Researcher: A tryptophan sits on a loop at this site, near a helix bearing both nonpolar and charged side chains. The target is an MPN domain-containing protein, and the binder is a 64-residue minibinder.

Target sequence: MLRLPAAVRTSMVAHAREGAPAEVCGVLAGTHNDQSTASAAARATNAAAAPRSRYELDPGEQLTLMRDLEANGHEVVGFYHSHPRGPPAPSDVDAHEATWVGYSYVIVSLGGDEPVVRSWRWTGERFEREAVRVQD

Starting binder: MKVYHRIRRINKNKYALEFYYFEDGEPVLAATIELPKSIMVKISRKTIKKLQKLVEKLVKELKQ

A model of the two together, with the target as the first chain:
């Protein structure tokens, strides 16, 4: 289960809309456990060569964002990326590229009439959907 | 000195658990452990944190 402050959800949706039709990505931080709280989101640059269908988080930027977030008393809980035209579910490519076992992968989909935000935990073999609880 | 980790895929069956510290605002690779996928998926966050602390200790000893 992922606890997601409404402001953080809004910021991820805004990021996804600003970046469409390219995928966007970022880092989520807060408290990491079975019921993570994503208290903060940090935007990252999508470094993928084909950003309309792929995302790539630059390793140096990832480390810098993690350092800055952890300096504020947070720990990394996961990552987010957007599907400007695709469903709110991980693609086969997402599953092939996932590496962070036990971390949340949040997908912001703009493919339907309204933005949909869903969260998945990477098990090392598959994504398992987890409930998202939006908090005020 | 604080150490951070990254998990990188080397190929379909092998992962790199990489440990970094920052020097003058830049990430510096301190250590890499290459692990088969079968081990990487079982390693706990607690174990990774213990490895981070060991790397922190090593870097401190080498920078006397």
């Amino acid at each position: 289960m992922l606890r997601l402050p409404a402001a953080v959800r809004t910021s991820m949706v805004a990021h996804a809309r600003e970046g469409a039709p390219a995928e966007v990505c970022g880092v989520l931080a807060g408290t990491h456990n079975d019921q993570s709280t994503a208290s903060a989101a940090a935007r990252a640059t999508n470094a993928a060569a084909a950003p309309r269908s792929r995302y790539e988080l630059d390793p140096g930027e990832q480390l810098t964002l993690m350092r800055d977030l952890e300096a504020n008393g947070h720990e990394v809980v996961g990552f987010y990326h957007s599907h400007p035209r695709g469903p709110p579910a991980p693609s086969d490519v997402d599953a092939h590229e996932a590496t962070w076992v036990g971390y949340s992968y949040v997908i912001v989909s703009l493919g339907g009439d309204e933005p949909v935000v869903r969260s998945w935990r990477w098990t090392g073999e598959r994504f398992e959907r987890e409930a998202v609880r939006v908090q005020d | 000195m604080k150490v951070y980790h990254r998990i990188r895929r080397i190929n379909k069956n092998k992962y790199a658990l990489e440990f970094y510290y920052f020097e003058d605002g830049e990430p510096v690779l301190a250590a890499t452990i290459e692990l088969p996928k079968s081990i990487m998926v079982k390693i706990s966050r607690k174990t990774i944190k213990k490895l981070q602390k060991l790397v922190e200790k090593l870097v401190k000893e080498l920078k006397q």

How do they meet?

Modeller: The binder's strands cover the target's helix around Leu63 and its loop around Trp100, while the binder's helices reach target His32 and Gly124. Every structure and binding effect here is computed, not measured. Each candidate is compared with its parent, the best design so far.

Researcher: Binder Tyr4, on the first strand, rests against target Arg67 and Glu70. What does Tyr4→Met do?

Modeller: It is predicted to destabilize the complex, and no reliable pose emerges. A flexible chain may cover this part of the helix less steadily than the ring.

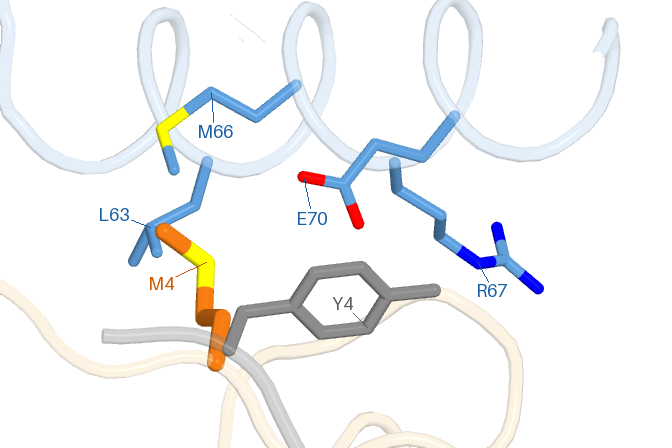
Tyr4→Met is overlaid on the parent's pose, with the old side chain gray, the new one orange, and target Leu63, Met66, Arg67 and Glu70 blue. Here and below, any dashes link polar atoms that lie close in one sampled model; the description keeps to bonds found in a majority of the models.

Researcher: Binder Phe22, on the second strand, touches target Leu63, Thr64 and Arg67. What about Phe22→Ala?

Modeller: The modelled interface deteriorates sharply, leaving the binder's placement uncertain. A methyl group probably cannot replace the broad nonpolar face lying against the helix.

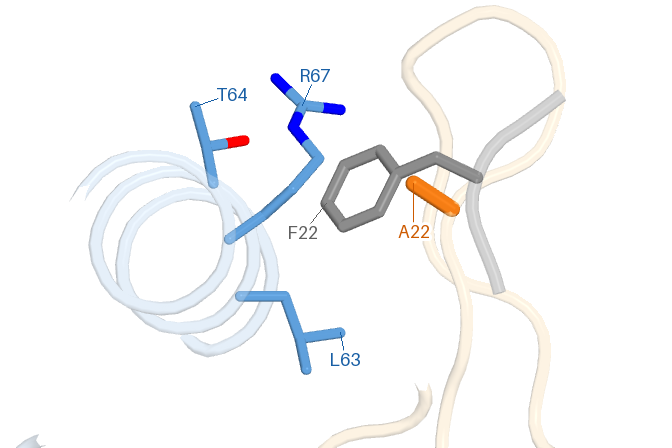
Phe22→Ala is shown with target Leu63, Thr64 and Arg67.

Researcher: Back at the tyrosine beside target Arg67 and Glu70, how does Tyr4→His fare?

Modeller: This edit is predicted to destabilize the complex. Its contacts are unresolved, but a smaller, more polar ring may offer too little nonpolar surface.

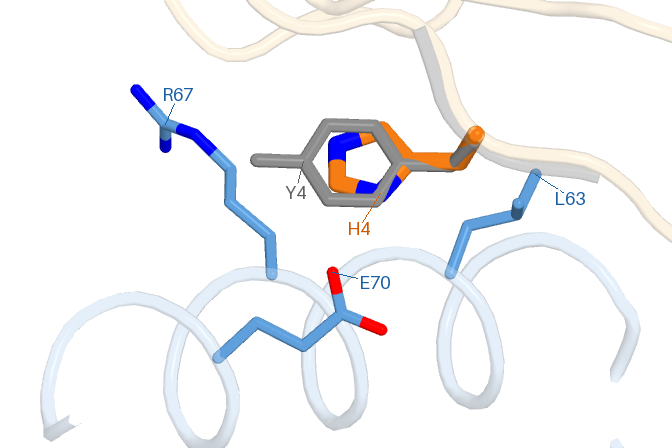
Tyr4→His is overlaid on the parent's pose near target Leu63, Arg67 and Glu70.

Researcher: And Phe22→Leu, replacing the ring against target Leu63, Thr64 and Arg67?

Modeller: The modelled interface deteriorates, with no dependable pose. Leucine is still hydrophobic, which suggests that the ring's reach or flatness also matters.

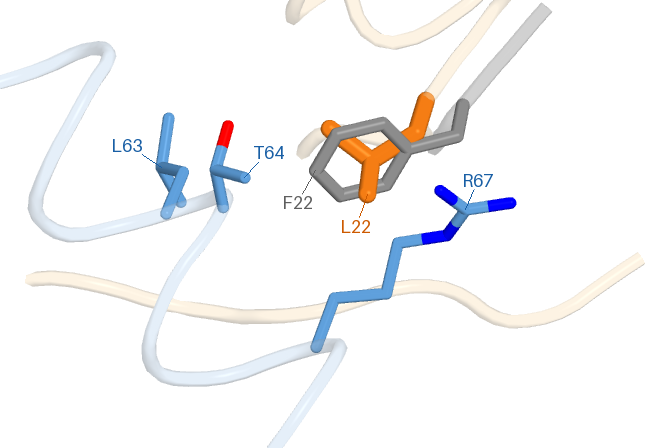
Phe22→Leu is overlaid on the parent's pose near target Leu63, Thr64 and Arg67.

Researcher: Binder Tyr20, also on the second strand, leans on target Leu63. What follows from Tyr20→Ile?

Modeller: It is predicted to destabilize the complex, so the starting design remains the parent. The new contacts are uncertain; the shorter isoleucine may struggle to reach that leucine.

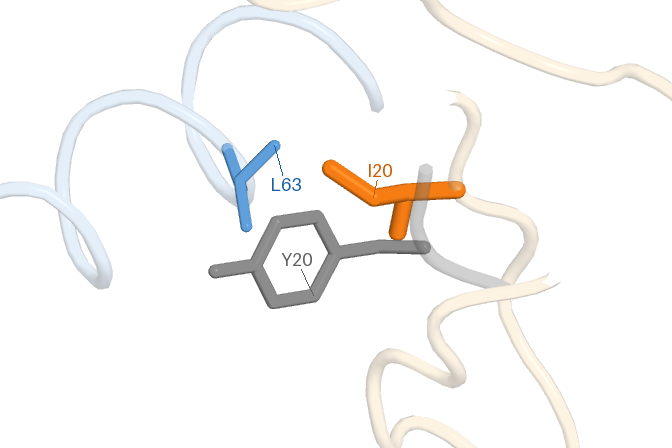
Tyr20→Ile is shown with target Leu63.

Researcher: What if the tyrosine against target Arg67 and Glu70 takes the edit Tyr4→Leu?

Modeller: The modelled interface improves, and this candidate becomes the parent. Leu4 nestles against target Leu63, Met66 and Arg67, while binder Arg6 gains contact with target Trp100. A compact, branched hydrocarbon seems to fit this patch better than methionine or either ring.

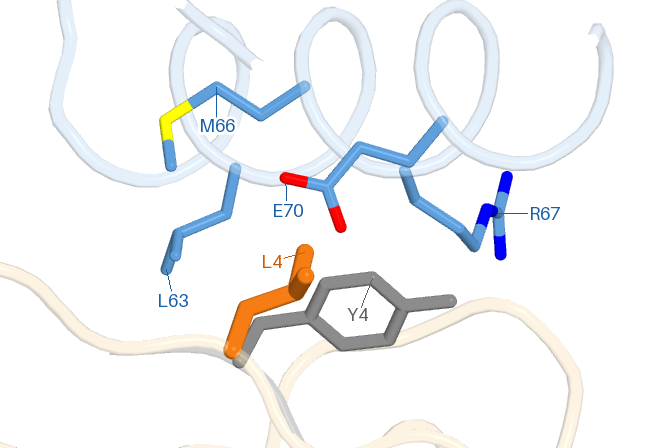
Tyr4→Leu is shown with target Leu63, Met66, Arg67 and Glu70.

Researcher: Binder Arg6, on the first strand, now touches target Pro59, Gln62, Leu63 and Trp100. What does Arg6→Phe do?

Modeller: It is predicted to stabilize the complex and is carried forward. Phe6 keeps the same neighbours, and binder His5 gains a hydrogen bond to target Tyr103. These largely nonpolar surroundings probably suit an aromatic ring better than a charge.

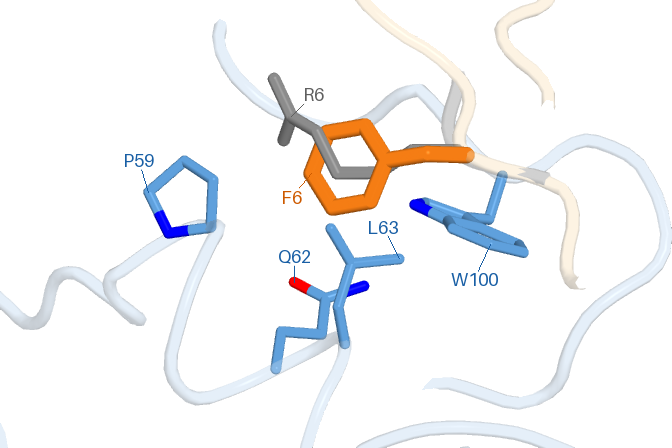
Arg6→Phe is shown with target Pro59, Gln62, Leu63 and Trp100.

Researcher: Binder Arg45, on the second helix, lies against target His32 and hydrogen-bonds to it. How about Arg45→Asn?

Modeller: The modelled interface deteriorates greatly, and the binder cannot be placed reliably. Asparagine can form hydrogen bonds but is probably too short to reach that loop.

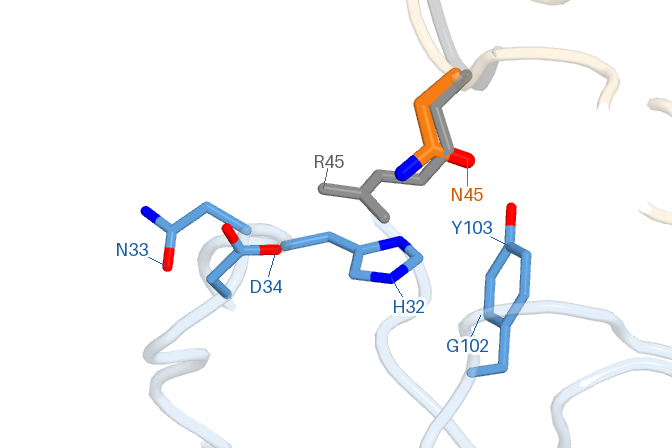
Arg45→Asn is overlaid on the parent's pose near target His32, Asn33, Asp34 and Tyr103.

Researcher: Binder Arg9, on the first strand, hydrogen-bonds to the backbone of target His96 and Ala98. What happens with Arg9→Trp?

Modeller: That is predicted to destabilize the complex severely, with no clear pose. A rigid indole probably cannot reproduce the way arginine donates hydrogen bonds to backbone carbonyls.

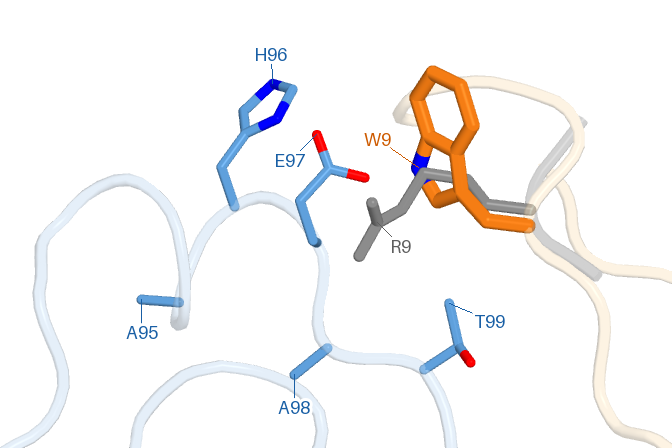
Arg9→Trp is overlaid on the parent's pose near target His96, Ala98 and Thr99.

Researcher: Binder Val41, on the first helix, sits against target Gly124. And Val41→Trp?

Modeller: The modelled interface deteriorates badly. No trustworthy pose shows why, but glycine allows a close approach to the backbone, which may leave no room for tryptophan.

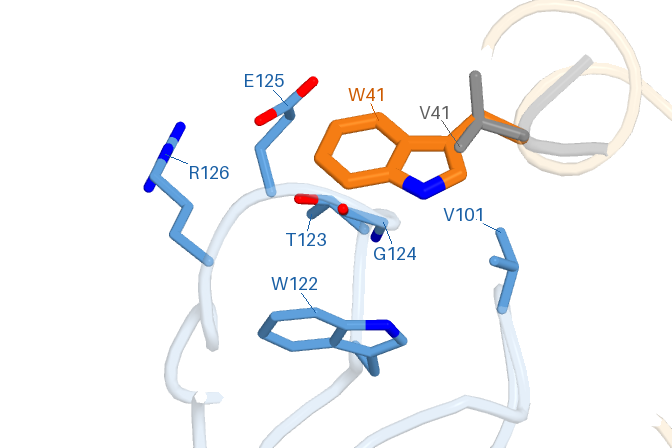
Val41→Trp is overlaid on the parent's pose near target Val101, Thr123, Gly124 and Glu125.

Researcher: Binder Phe22 still covers target Leu63, Thr64 and Arg67. How does Phe22→Met compare?

Modeller: It is predicted to destabilize the complex strongly. Met22 retains only target Arg67. As with alanine and leucine, the likely problem is losing a ring that spans neighbouring turns of the helix.

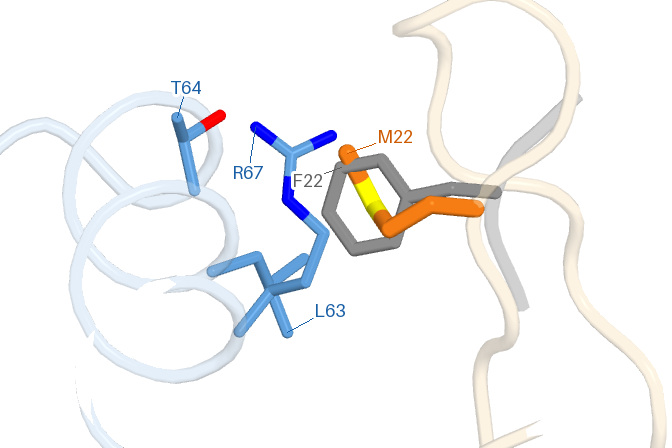
Phe22→Met is shown with target Leu63, Thr64 and Arg67.

Researcher: What about Val41→Leu, at the contact with target Gly124?

Modeller: The modelled interface deteriorates steeply, and the pose is uncertain. Leucine branches farther from the backbone than valine, a shape that may fit poorly against this loop.

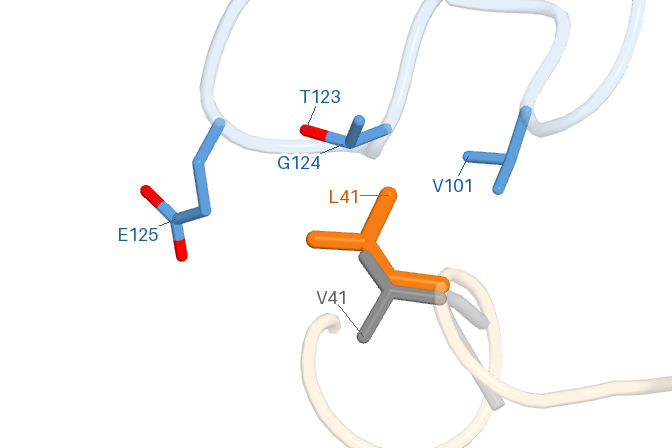
Val41→Leu is overlaid on the parent's pose near target Val101 and Gly124.

Researcher: And Val41→Ile, at that same contact with target Gly124?

Modeller: This candidate is predicted to stabilize the complex and becomes the parent. Ile41 touches target Val101 as well as Gly124, though binder His5 loses its hydrogen bond to target Tyr103. Isoleucine keeps valine's branching near the backbone, probably preserving the fit while adding a little reach.

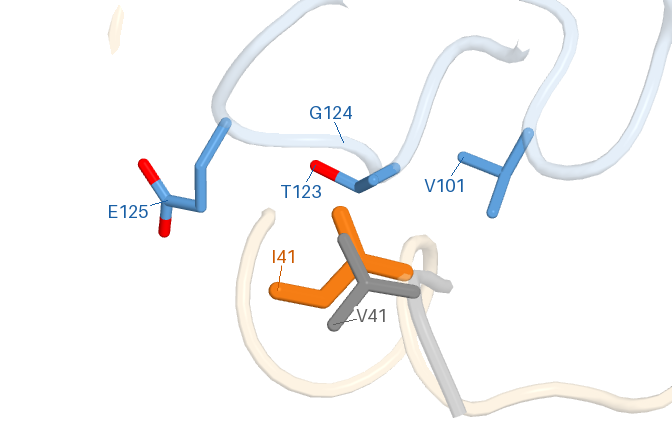
Val41→Ile is shown with target Val101, Thr123, Gly124 and Glu125.

Researcher: In this parent, binder Leu4 contacts target Met66 and Arg67. What does Leu4→Gln do?

Modeller: The modelled interface deteriorates sharply, without a settled pose. A polar amide probably pays a price for shedding water against methionine and the hydrocarbon stem of arginine.

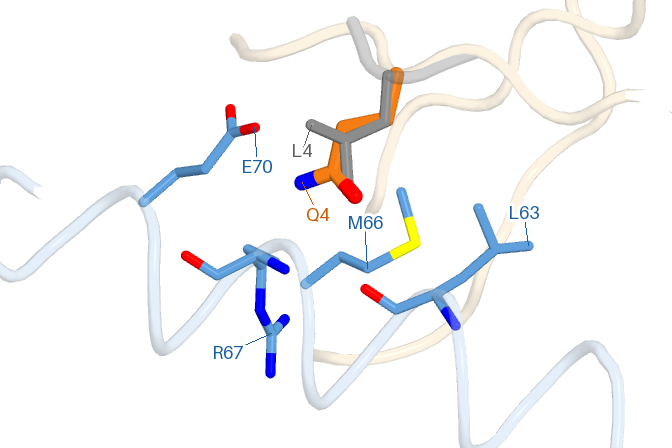
Leu4→Gln is overlaid on the parent's pose near target Leu63, Met66, Arg67 and Glu70.

Researcher: Binder Arg45 now forms a salt bridge with target Glu75, besides touching target His32 and hydrogen-bonding to its backbone and side chain. How does Arg45→Asn fare here?

Modeller: Again it is predicted to destabilize the complex greatly. The contacts are unresolved, but a short, neutral side chain would be expected to forfeit both the reach and the charge pairing.

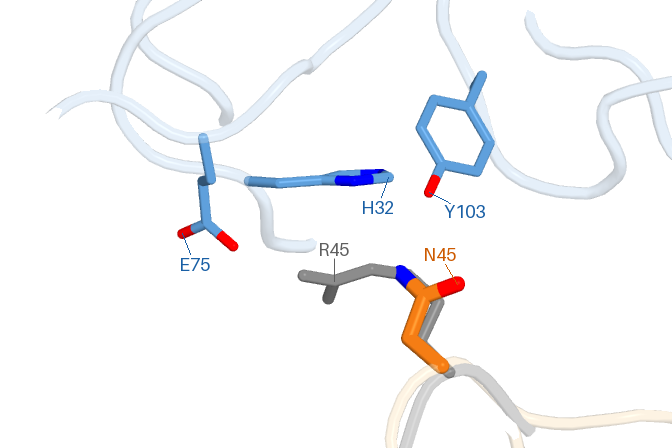
Arg45→Asn is overlaid on the parent's pose near target His32, Glu75 and Tyr103.

Researcher: Binder His5, on the first strand, rests on target Trp100. What about His5→Trp?

Modeller: The modelled interface deteriorates severely. Trp5 touches target Trp100 and Tyr103, while binder Lys37 trades a salt bridge with target Glu125 for a hydrogen bond to the backbone of target Gly124. These contacts do not explain so large a loss.

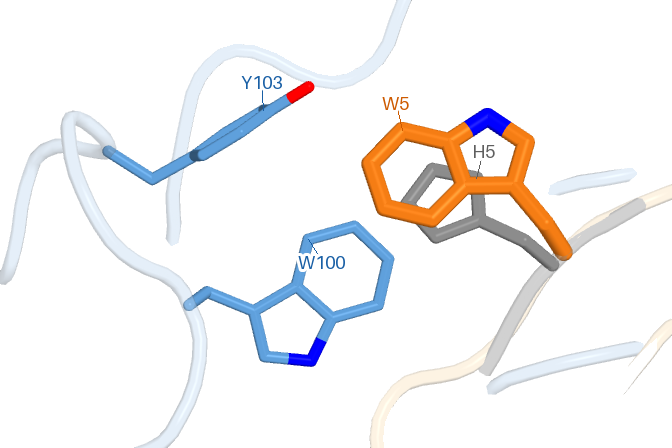
His5→Trp is shown with target Trp100 and Tyr103.

Researcher: Binder Gln52, on the second helix, has no consistent contact with the target. What comes of Gln52→Arg?

Modeller: The edit is predicted to stabilize the complex and is kept. Arg52 forms a salt bridge with target Glu70, which binder Lys2 gives up. Binder Leu4 also reaches that glutamate, and binder His5 regains its hydrogen bond to target Tyr103. Binder Arg45 gains contact with target Asn33 but loses its hydrogen bond to the His32 side chain, and binder Ile41 leaves target Val101. A helix may present the positive charge more steadily than the loop holding Lys2, though so many shifts make the cause uncertain.

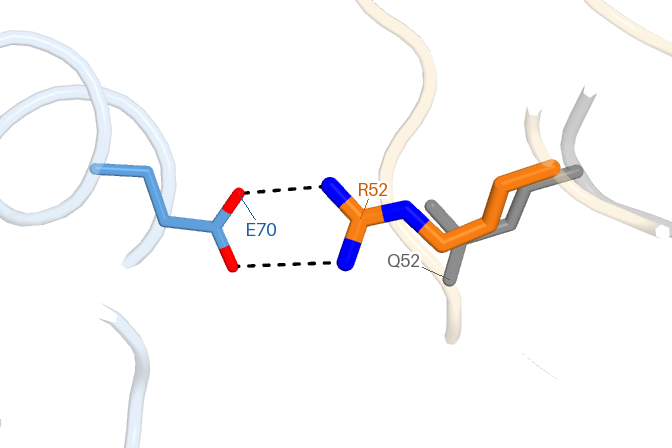
Gln52→Arg is shown with target Glu70.

Researcher: Binder Ile41 remains against target Gly124. What does Ile41→Leu do?

Modeller: The modelled interface deteriorates greatly. The binder shifts, Leu41 only grazes target Val101, and binder Arg9 loses its contact with target Thr99 and its hydrogen bond to the backbone of target Ala98. Moving the branch point may disturb how the whole binder sits.

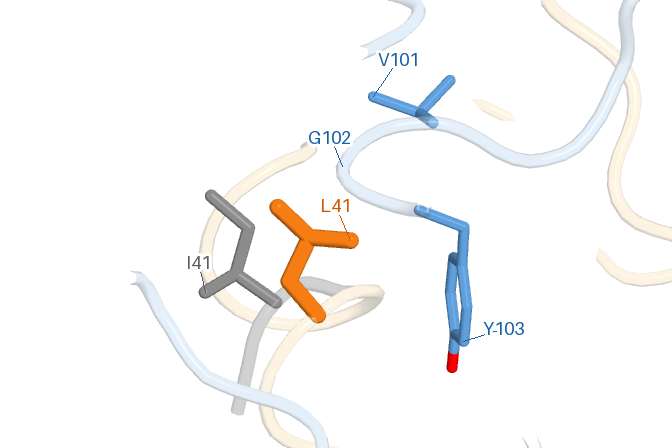
Ile41→Leu is shown near target Val101, Gly102 and Tyr103, with the parent overlaid on the new pose.

Researcher: Which design comes out best overall?

Modeller: The one carrying Tyr4→Leu + Arg6→Phe + Val41→Ile + Gln52→Arg. Its modelled interface improves greatly on the starting one and is predicted with confidence.

Final binder: MKVLHFIRRINKNKYALEFYYFEDGEPVLAATIELPKSIMIKISRKTIKKLRKLVEKLVKELKQ

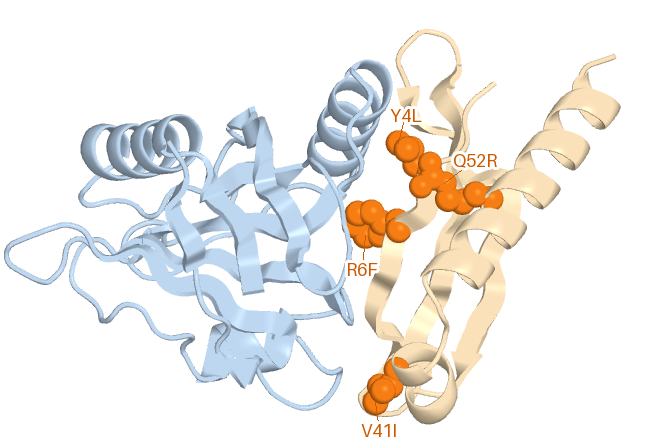
The final complex is shown with the target pale blue, the binder pale orange and the side chains that differ from the start as orange spheres.

Researcher: So what does this target want from a binder?

Modeller: The predictions favor well-fitted hydrophobic cover around target Leu63: leucine at binder position 4 and aromatic rings at 6, 20 and 22, with Phe6 also reaching target Trp100. Along that tryptophan's loop, they favor keeping binder His5 and Arg9, the latter bonding to the target's backbone. Binder Ile7 adds a backbone hydrogen bond to target Thr99, though no edit tests it. Against target Gly124, position 41 does best with a compact side chain branched near the backbone, isoleucine ahead of valine. Long, positive arginines suit binder position 45, by target His32, and position 52, opposite target Glu70.

The predictions disfavor polar or flexible replacements at binder position 4, the non-aromatic replacements tried at 20 and 22, leucine at 41, a short amide at 45, and tryptophan at 5, 9 or 41.